# Reading a minibinder interface on a DUF4280 domain, one mutation at a time

## The two chains and the site

Target, DUF4280 domain-containing protein from Bacteria (possibly one domain of a longer protein): MGYLVCDGATISCAGSVGQSSCSLTVLNAMITSDDNAQATIMDYVPYMNVASFGQCNLSSNPMVAAATAAALGVHTPVTCVPMTVSPWIVGSPTITVNNLPALTDDSTLMCTWGGSISVDDAGQSVVEY

Starting binder, a minibinder of 63 residues: SPPPTRLRVRYSAKRKPKIVAMLRKLGEQNNWDKEEVERHIKEFMALPDKKDGRVSFIFSKRQ

The predicted pose of the binder on its target:
């Protein structure tokens, strides 16, 4: 009951200031829907697939902790470095691309600091699964 | 045996050829029954032209 996720999808991080978003980049165009490359769960690589979400607000981020300490305890966000080191969870149970589960708009990705990344717009509205 | 795959697709006359190409590629990637894929495509191409049509497909893996 959702859409397959493609190149140019809008993703957002709950841990960012203002729940900021970026565009998902998909480099492998094995299958396209309306000319947009289909994403898989392996499209999670920092600065290749997933860009910075602007400013990070997570207290668990050691750079936020350091910036806050330098500001004498005043909570101080820092530039997001997307520490996404594991694939998306879970993708499609039935559709594969390049022998990997196709990425779906109900999939989530976690950064190391506990930021939850979700799909706001699948990047296409042609194919539902 | 894996469950059949269900897809729901929005189409227009202009988008039909792209959808056919996508279905064939997905069928190859997912080992769908080739005769079933081509039957769905034939039926899909025979549908009347619409500005914003919807169609559902069900695919099973080849044995």
């Amino acid at each position: 009951m959702g859409y397959l996720v493609c190149d140019g999808a809008t993703i957002s991080c709950a841990g960012s200031v203002g729940q900021s978003s970026c565009s998902l980049t998909v480099l492998n165009a094995m299958i396209t829907s309306d000319d947009n490359a289909q994403a898989t769960i392996m499209d999670y690589v920092p600065y290749m697939n997933v860009a910075s979400f602007g400013q990070c607000n997570l207290s668990s981020n050691p750079m936020v902790a350091a910036a806050t300490a330098a500001a004498l305890g005043v909570h101080t966000p820092v530039t997001c470095v997307p520490m996404t080191v594991s694939p998306w969870i879970v993708g499609s149970p039935t559709i594969t691309v390049n022998n990997l589960p196709a990425l779906t708009d109900d999939s989530t990705l976690m950064c190391t600091w506990g930021g939850s990344i979700s799909v706001d717009d699948a990047g296409q509205s042609v194919v539902e699964y | 045996s894996p469950p059949p795959t269900r897809l729901r697709v929005r189409y227009s006359a202009k988008r039909k050829p792209k959808i056919v190409a996508m279905l064939r590629k997905l069928g190859e990637q997912n080992n769908w029954d080739k005769e079933e894929v081509e039957r769905h495509i034939k039926e899909f191409m025979a549908l009347p032209d619409k500005k914003d049509g919807r169609v559902s497909f069900i695919f099973s893996k080849r044995q």

The structures and the binding effects described here were all computed, not measured.

The binder sat on four loop segments of the target: M1 and L4 near its start, M30 to D35, T94 to N99, and S125 to Y129 at its end. This surface mixed nonpolar side chains (I31, I95, V126, V127) with acidic ones (D34, D35, E128) and exposed backbone.

The binder met it with strand 1 and helix 1. On strand 1, R8 formed a salt bridge with target E128, and both R8 and R10 made backbone-to-backbone hydrogen bonds, to E128 and V126. L7 lay against I95. On helix 1, R15 and K18 formed salt bridges with D34 and D35, M22 packed against V127, and K25, L26 and Q29 covered I31. The side chain of N30 bonded to T96.

Each mutant below was compared with the reference, meaning the best design up to that point.

## Helix 1, strand 1 and the second helix

The first mutant carried two helix 1 mutations, M22F and N30S. Predicted binding was improved, and this mutant became the reference. M22 had packed on target V127 alone, while F22 also reached I31 and S33. N30 had packed on T96 and hydrogen bonded to both its backbone and its side chain; S30 kept only the bond to the backbone. Contacts thus grew at one position and shrank at the other, and since the mutations came together, neither can be given the credit.

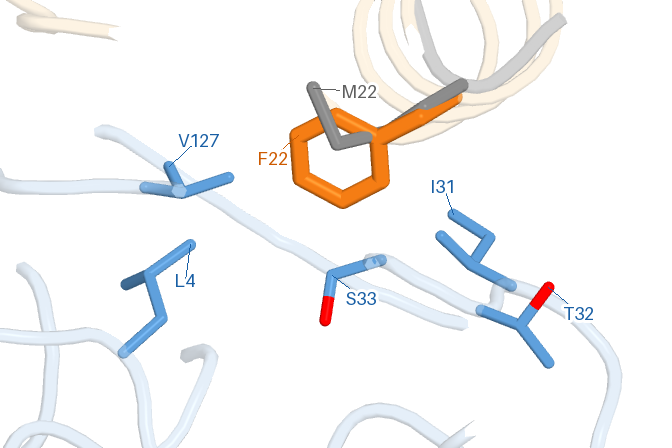
Close-up of M22F, with the old side chain in gray, the new one in orange and target residues L4, I31, T32, S33 and V127 in blue. Only one of the repeated predictions is pictured each time, with dashes for its possible hydrogen bonds; a bond that most other predictions lack is treated as absent in the text.

The next mutant combined L7F on strand 1 with I19L on helix 1. Computed binding went down sharply, and the reference stayed as it was. L7 had packed on target Y129 and I19 on V126. Afterwards F7 made only faint contact with I95, V127, E128 and Y129, and L19 only grazed V126. The larger phenylalanine ring may have fitted poorly, but the pair leaves the blame unassigned.

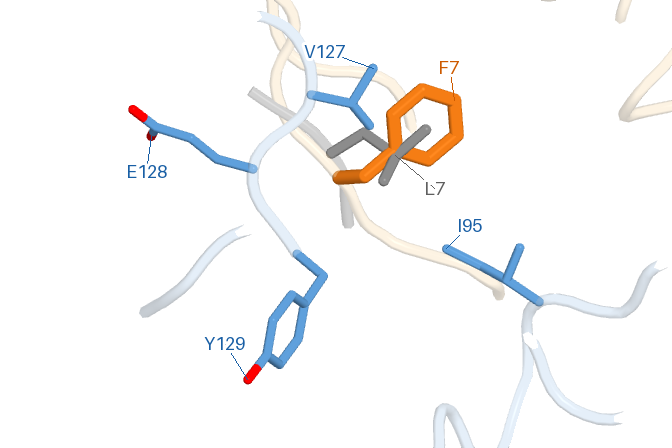
Close-up of L7F, with target residues I95, V127, E128 and Y129.

K34P changed a residue on helix 2, away from the interface. The mutation was predicted to strengthen binding, so P34 was carried forward in a new reference. Neither the lysine nor the proline had a steady contact with the target, and no other contact changed. The interface therefore does not explain the gain.

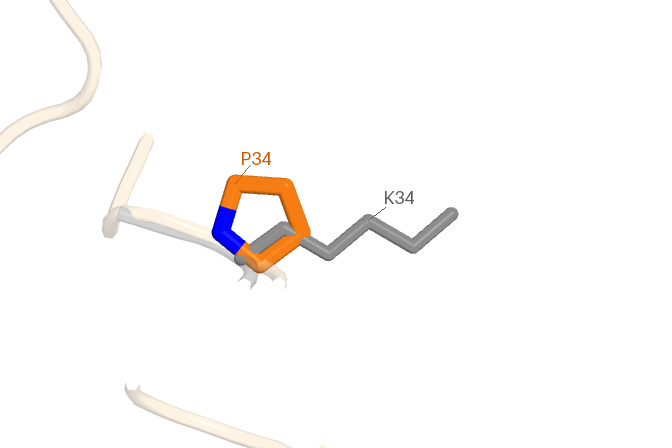
Close-up of K34P, where no target residue is close enough to be drawn.

Another double mutant paired L7V on strand 1 with S30Q on helix 1. Together they were predicted to be very harmful, and the reference was kept. Before the change, L7 packed on target Y129 and the S30 side chain bonded to the backbone of T96. Afterwards neither new residue could be placed with confidence against the target, so there are no reliable new contacts to interpret. Valine is smaller than leucine and glutamine larger than serine, so either swap could have upset the fit.

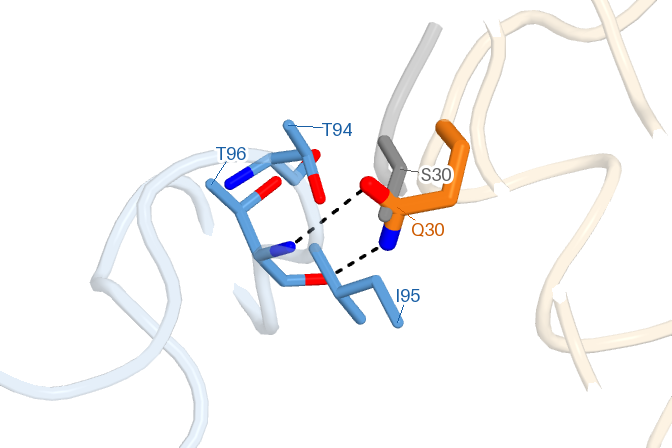
Close-up of S30Q, with target residues T94, I95 and T96.

## Strand position 9 and helix positions 22 and 30

V9I lengthened a nonpolar side chain on strand 1. Predicted binding was unchanged, and V9 was retained. The valine had only brushed target V126, whereas the isoleucine packed on V127. The two side chains are alike in polarity and close in size, which probably explains why so little changed.

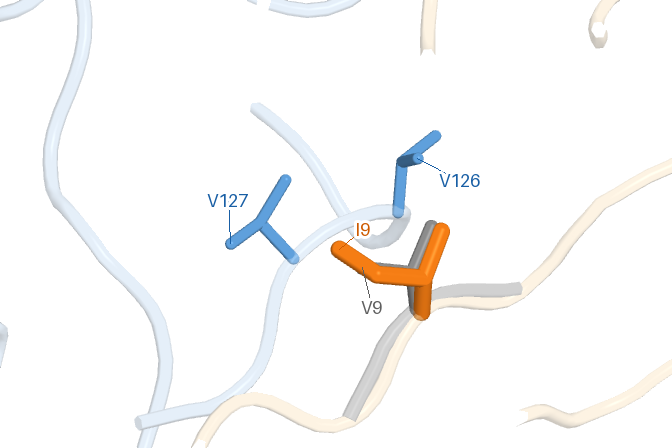
Close-up of V9I, with target residues V126 and V127.

F22M returned position 22 on helix 1 to the starting methionine, leaving S30 in place. The mutation was predicted to be harmless, giving no reason to replace the reference. F22 had packed on target I31, T32, S33 and V127; M22 kept S33 and V127. Nearby, L26 lost its packing on I95 while T5 gained packing on T94. Both residues are large and nonpolar, so either can probably cover this patch.

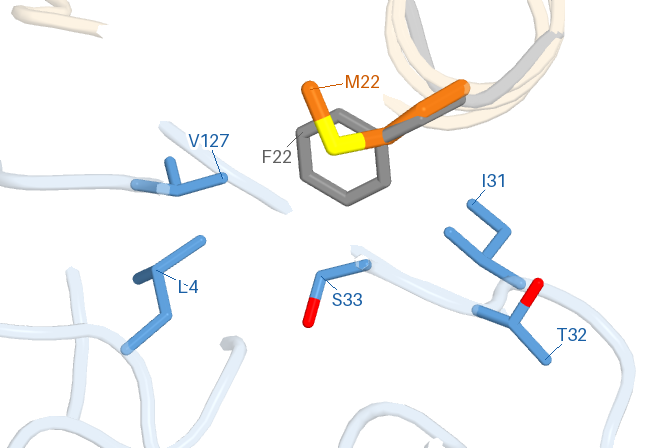
Close-up of F22M, with target residues L4, I31, T32, S33 and V127.

F22M was then joined by S30N, which restored both starting residues on helix 1. This pair was predicted to weaken binding greatly, and it was not carried forward. M22 again kept only S33 and V127 on the target. N30 regained its packing on T96 and its bond to the T96 side chain, in addition to the backbone bond that S30 already made. Elsewhere, T5 lost its hydrogen bond to T94, and Q29 lost its packing on target M30. F22M alone had made no difference, so suspicion falls on S30N or on the combination.

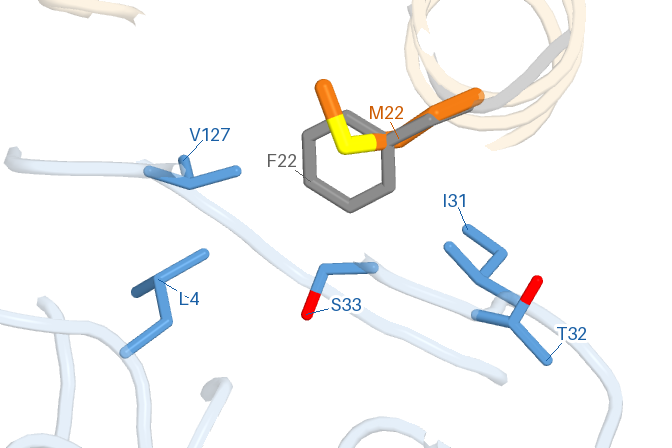
Close-up of F22M from the mutant that also carried S30N, with target residues L4, I31, T32, S33 and V127.

S30N was also made alone. Predicted binding was reduced, though less severely than with the pair, and S30 stayed. The direct contacts point the other way, because N30 made more of them with T96 than S30 did. The neighbors fared less well: T5 again lost its hydrogen bond to T94, and Q29 lost both its packing on target M30 and its backbone hydrogen bond to T96. Asparagine is bulkier than serine and may have disturbed them.

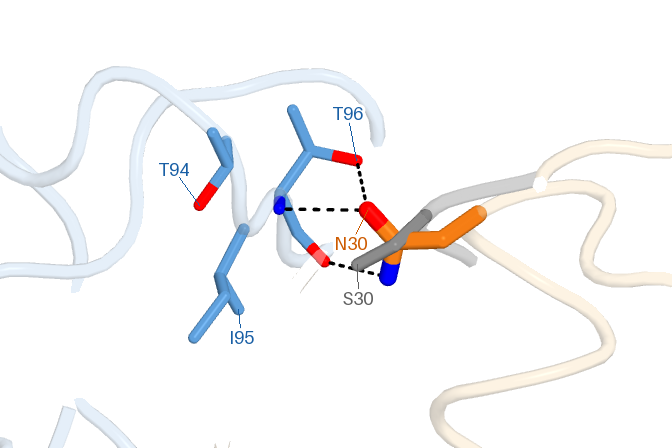
Close-up of S30N, with target residues T94, I95 and T96.

## Charged and nonpolar contacts along the helix and strand

R15Y replaced a positive charge on helix 1 with an aromatic ring. Computed binding went down, and R15 was kept. The arginine had formed a salt bridge with target D34 and packed on V126. The tyrosine only skimmed D34 and lost V126 altogether. Tyrosine is normally uncharged, so it could not replace the salt bridge, which is the likely reason for the loss.

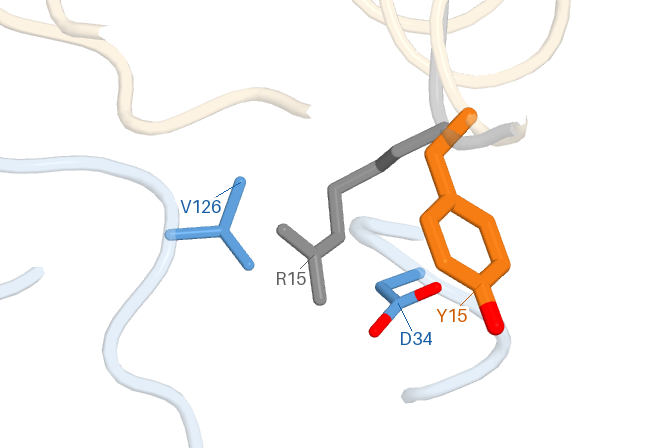
Close-up of R15Y, with target residues D34 and V126.

V9W put the largest natural side chain at position 9 of strand 1. It was predicted to be strongly harmful, and the reference did not change. W9 packed on target V127, where V9 had only lightly touched V126, so the local contact actually improved. Next to it, however, R8 lost its packing on E128. The tryptophan was probably too large for this position.

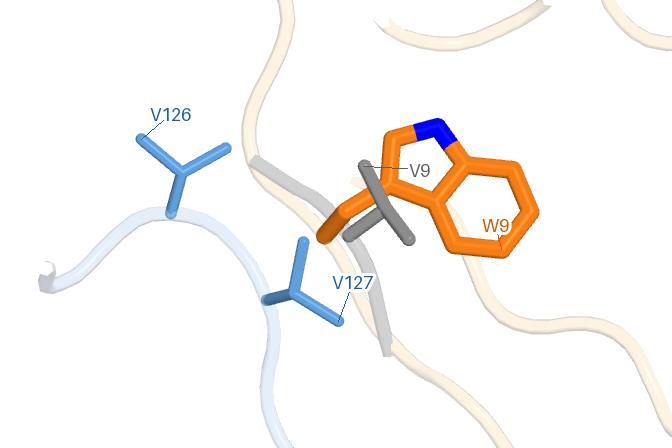
Close-up of V9W, with target residues V126 and V127.

L26G removed a whole nonpolar side chain from helix 1. Predicted binding was unchanged, and L26 remained in the reference. L26 had packed on target I31 and I95, while G26 had only a trace of contact with I31. T5 gained packing on T94 and a hydrogen bond to its backbone, and K18 gained packing on D35. Those gains may have offset the loss, but the contacts alone cannot confirm it.

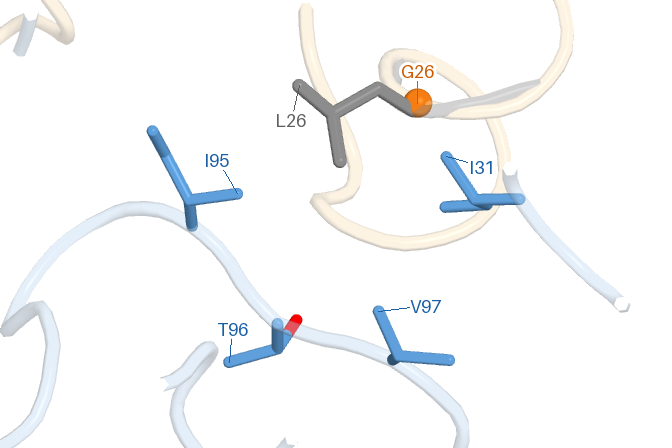
Close-up of L26G, with target residues I31, I95, T96 and V97.

## The C-terminal loop and the middle of helix 1

S60H altered the loop near the binder's C-terminus. Predicted binding was improved, and H60 joined F22, S30 and P34 in the new reference. Neither the serine nor the histidine had a steady contact with the target. The one recorded change was that L7, on strand 1, now also packed on target V127. That is too little to explain the gain with any confidence.

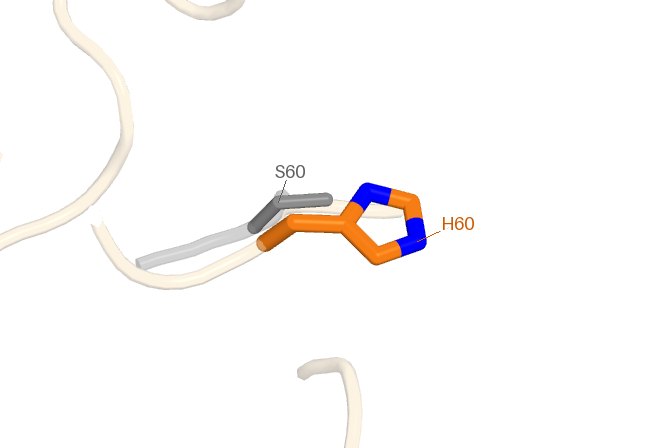
Close-up of S60H, where no target residue is close enough to be drawn.

Q29M exchanged a polar side chain on helix 1 for a nonpolar one. The result was a predicted weakening of binding, and Q29 was kept. The Q29 side chain had hydrogen bonded to the backbone of target N98, while its own backbone bonded to T96. The binder's new methionine kept the T96 bond and the packing on target M30 and I31, and added packing on V97 and N98. It lost the bond to N98, which its nonpolar side chain could not replace, and this probably cost more than the extra packing returned.

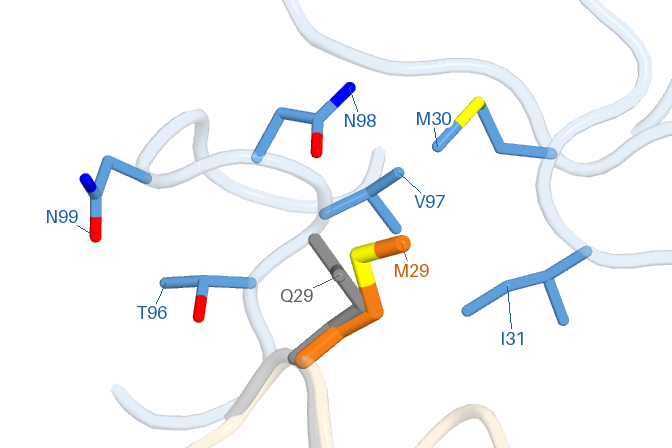
Close-up of Q29M, with target residues M30, I31, T96, V97, N98 and N99.

F22M and S30N were paired once more, this time in the reference carrying H60. Predicted binding was again reduced, by a smaller margin than before, and F22 and S30 stayed. M22 lost I31 and T32, and N30 gained the same additional contacts with T96. T5 exchanged its hydrogen bond to the T94 side chain for one to the T94 backbone, and L7 moved from V127 and Y129 to I95. The drop fits the one seen for S30N alone, though the pair cannot separate the two mutations.

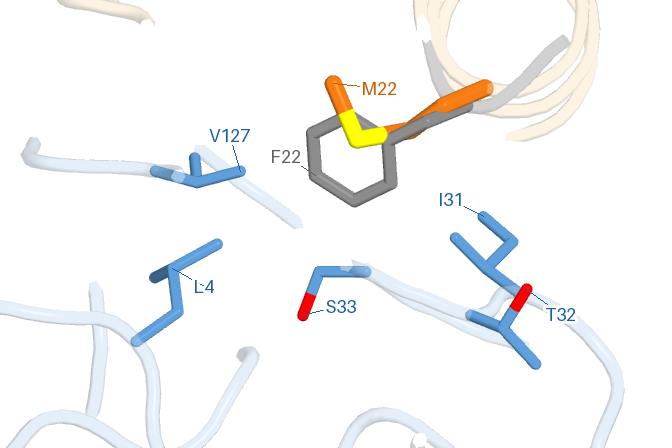
Close-up of F22M from the mutant that paired it with S30N in the H60 background, with target residues L4, I31, T32, S33 and V127.

V9I was also repeated in this background. Once more the mutation was predicted to be harmless, and V9 was left in place. Valine and isoleucine each did no more than touch target V126, consistent with their similar size and polarity.

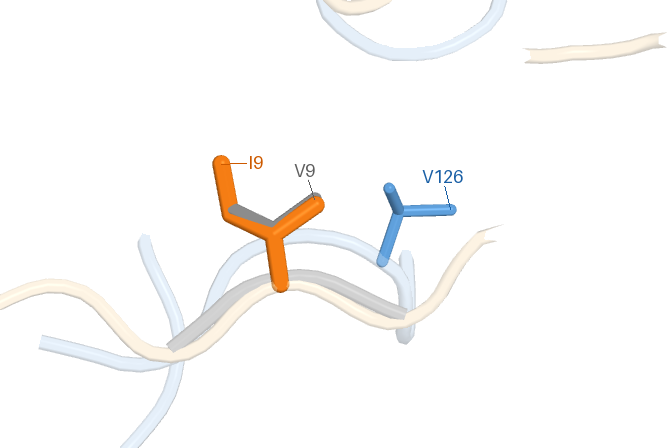
Close-up of V9I in the H60 background, with target residue V126.

Q29Y placed an aromatic side chain at the helix 1 position where methionine had been tried. Computed binding went down, so Q29 remained. Like M29, Y29 packed on target M30, I31, V97 and N98 and kept the backbone bond to T96, but it too lacked the side-chain bond to the backbone of N98. K61 also lost its hydrogen bond to the backbone of T94. Tyrosine can form hydrogen bonds, so its size may be what kept it from replacing glutamine here.

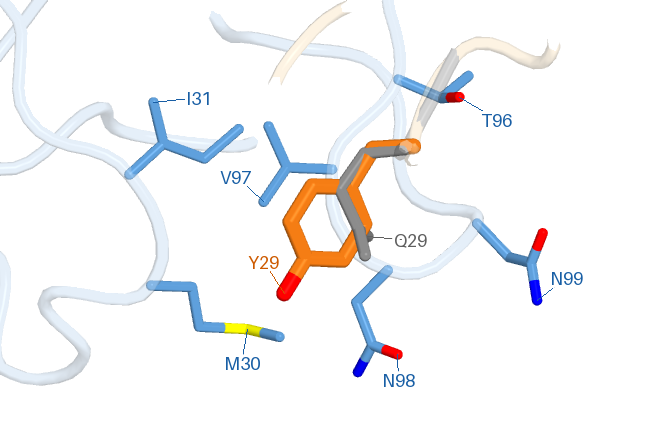
Close-up of Q29Y, with target residues M30, I31, T96, V97, N98 and N99.

K25R swapped one positively charged residue for another on helix 1. Predicted binding stayed level, and K25 was kept. Both side chains packed on target I31, and R15 gained packing on D34. With the charge preserved and the main contact intact, a neutral result is reasonable.

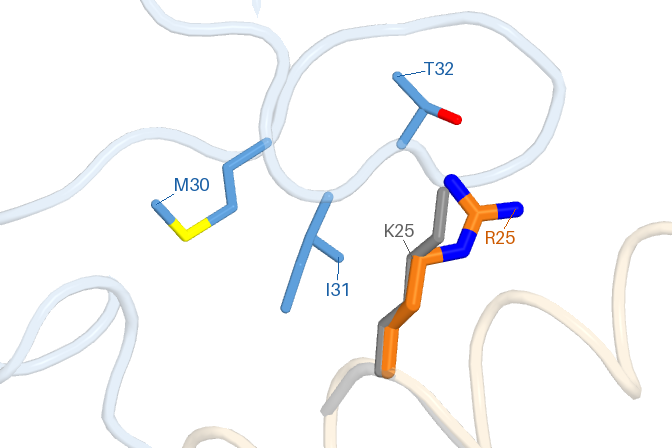
Close-up of K25R, with target residues M30, I31 and T32.

D52P changed a loop residue that had no steady contact with the target. It had no appreciable effect on predicted binding, and the reference stood. The proline made no steady contact either. L7 lost its packing on V127, evidently without a predicted penalty.

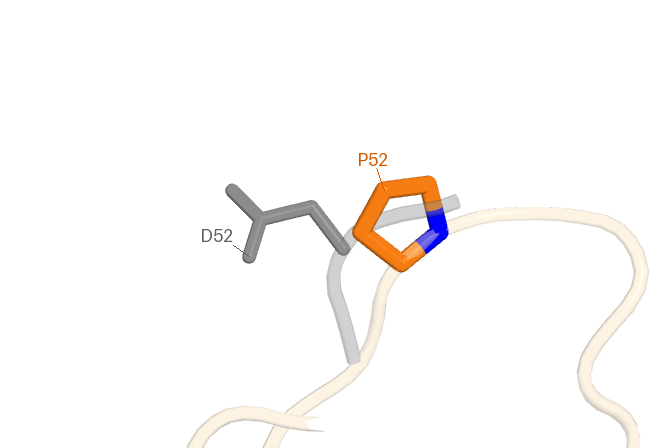
Close-up of D52P, where no target residue is close enough to be drawn.

## The final complex

The best design overall was the S60H mutant, which differs from the start by M22F, N30S, K34P and S60H. Its predicted binding was greatly improved over the starting design, and its interface was modelled with confidence.

Final binder: SPPPTRLRVRYSAKRKPKIVAFLRKLGEQSNWDPEEVERHIKEFMALPDKKDGRVSFIFHKRQ

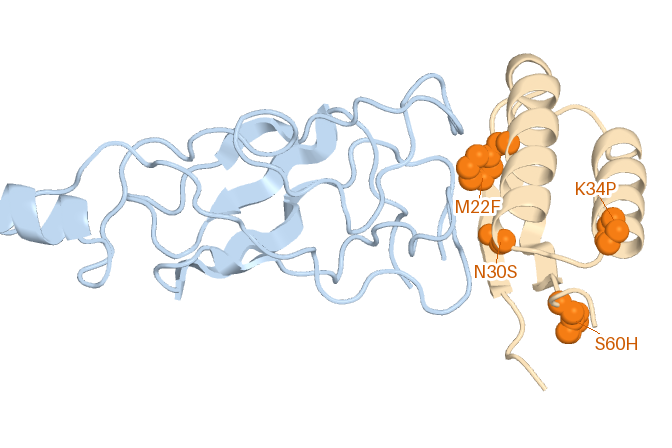
The whole final complex, with the target in pale blue, the binder in pale orange, and the side chains that differ from the start (F22, S30, P34 and H60) as orange spheres.

## What this target wants from a binder

The predictions favor positive charge opposite the target's acidic residues. R15 is the tested case: losing its salt bridge with D34 went with weaker predicted binding. R8 and K18 make similar pairs with E128 and D35 but were never mutated, so their importance is inferred from contacts alone. The same holds for R10, which bonds to S125 and V126.

Position 29 favors glutamine, whose side chain bonds to the backbone of N98. Methionine and tyrosine both gained packing there and still lost predicted binding. Position 30 favors a small polar residue: serine did better than asparagine when tested alone, even though asparagine made more contacts. Glutamine was tried there only alongside L7V, so its own effect is unknown.

The nonpolar positions differ in how much they tolerate. At position 22, phenylalanine and methionine were predicted to be equivalent when S30 was present. Position 9 accepts valine or isoleucine, but tryptophan should be avoided. Leucine is the safer choice at position 7, although phenylalanine and valine were each tested only with a second mutation. L26 appears dispensable, and position 25 accepts lysine or arginine.

K34P and S60H were predicted to help without touching the target, so positions outside the interface deserve testing too, even when the contacts offer no explanation. More broadly, the predictions favor keeping specific polar and charged bonds over adding bulk, and a longer list of contacts did not reliably mean stronger predicted binding.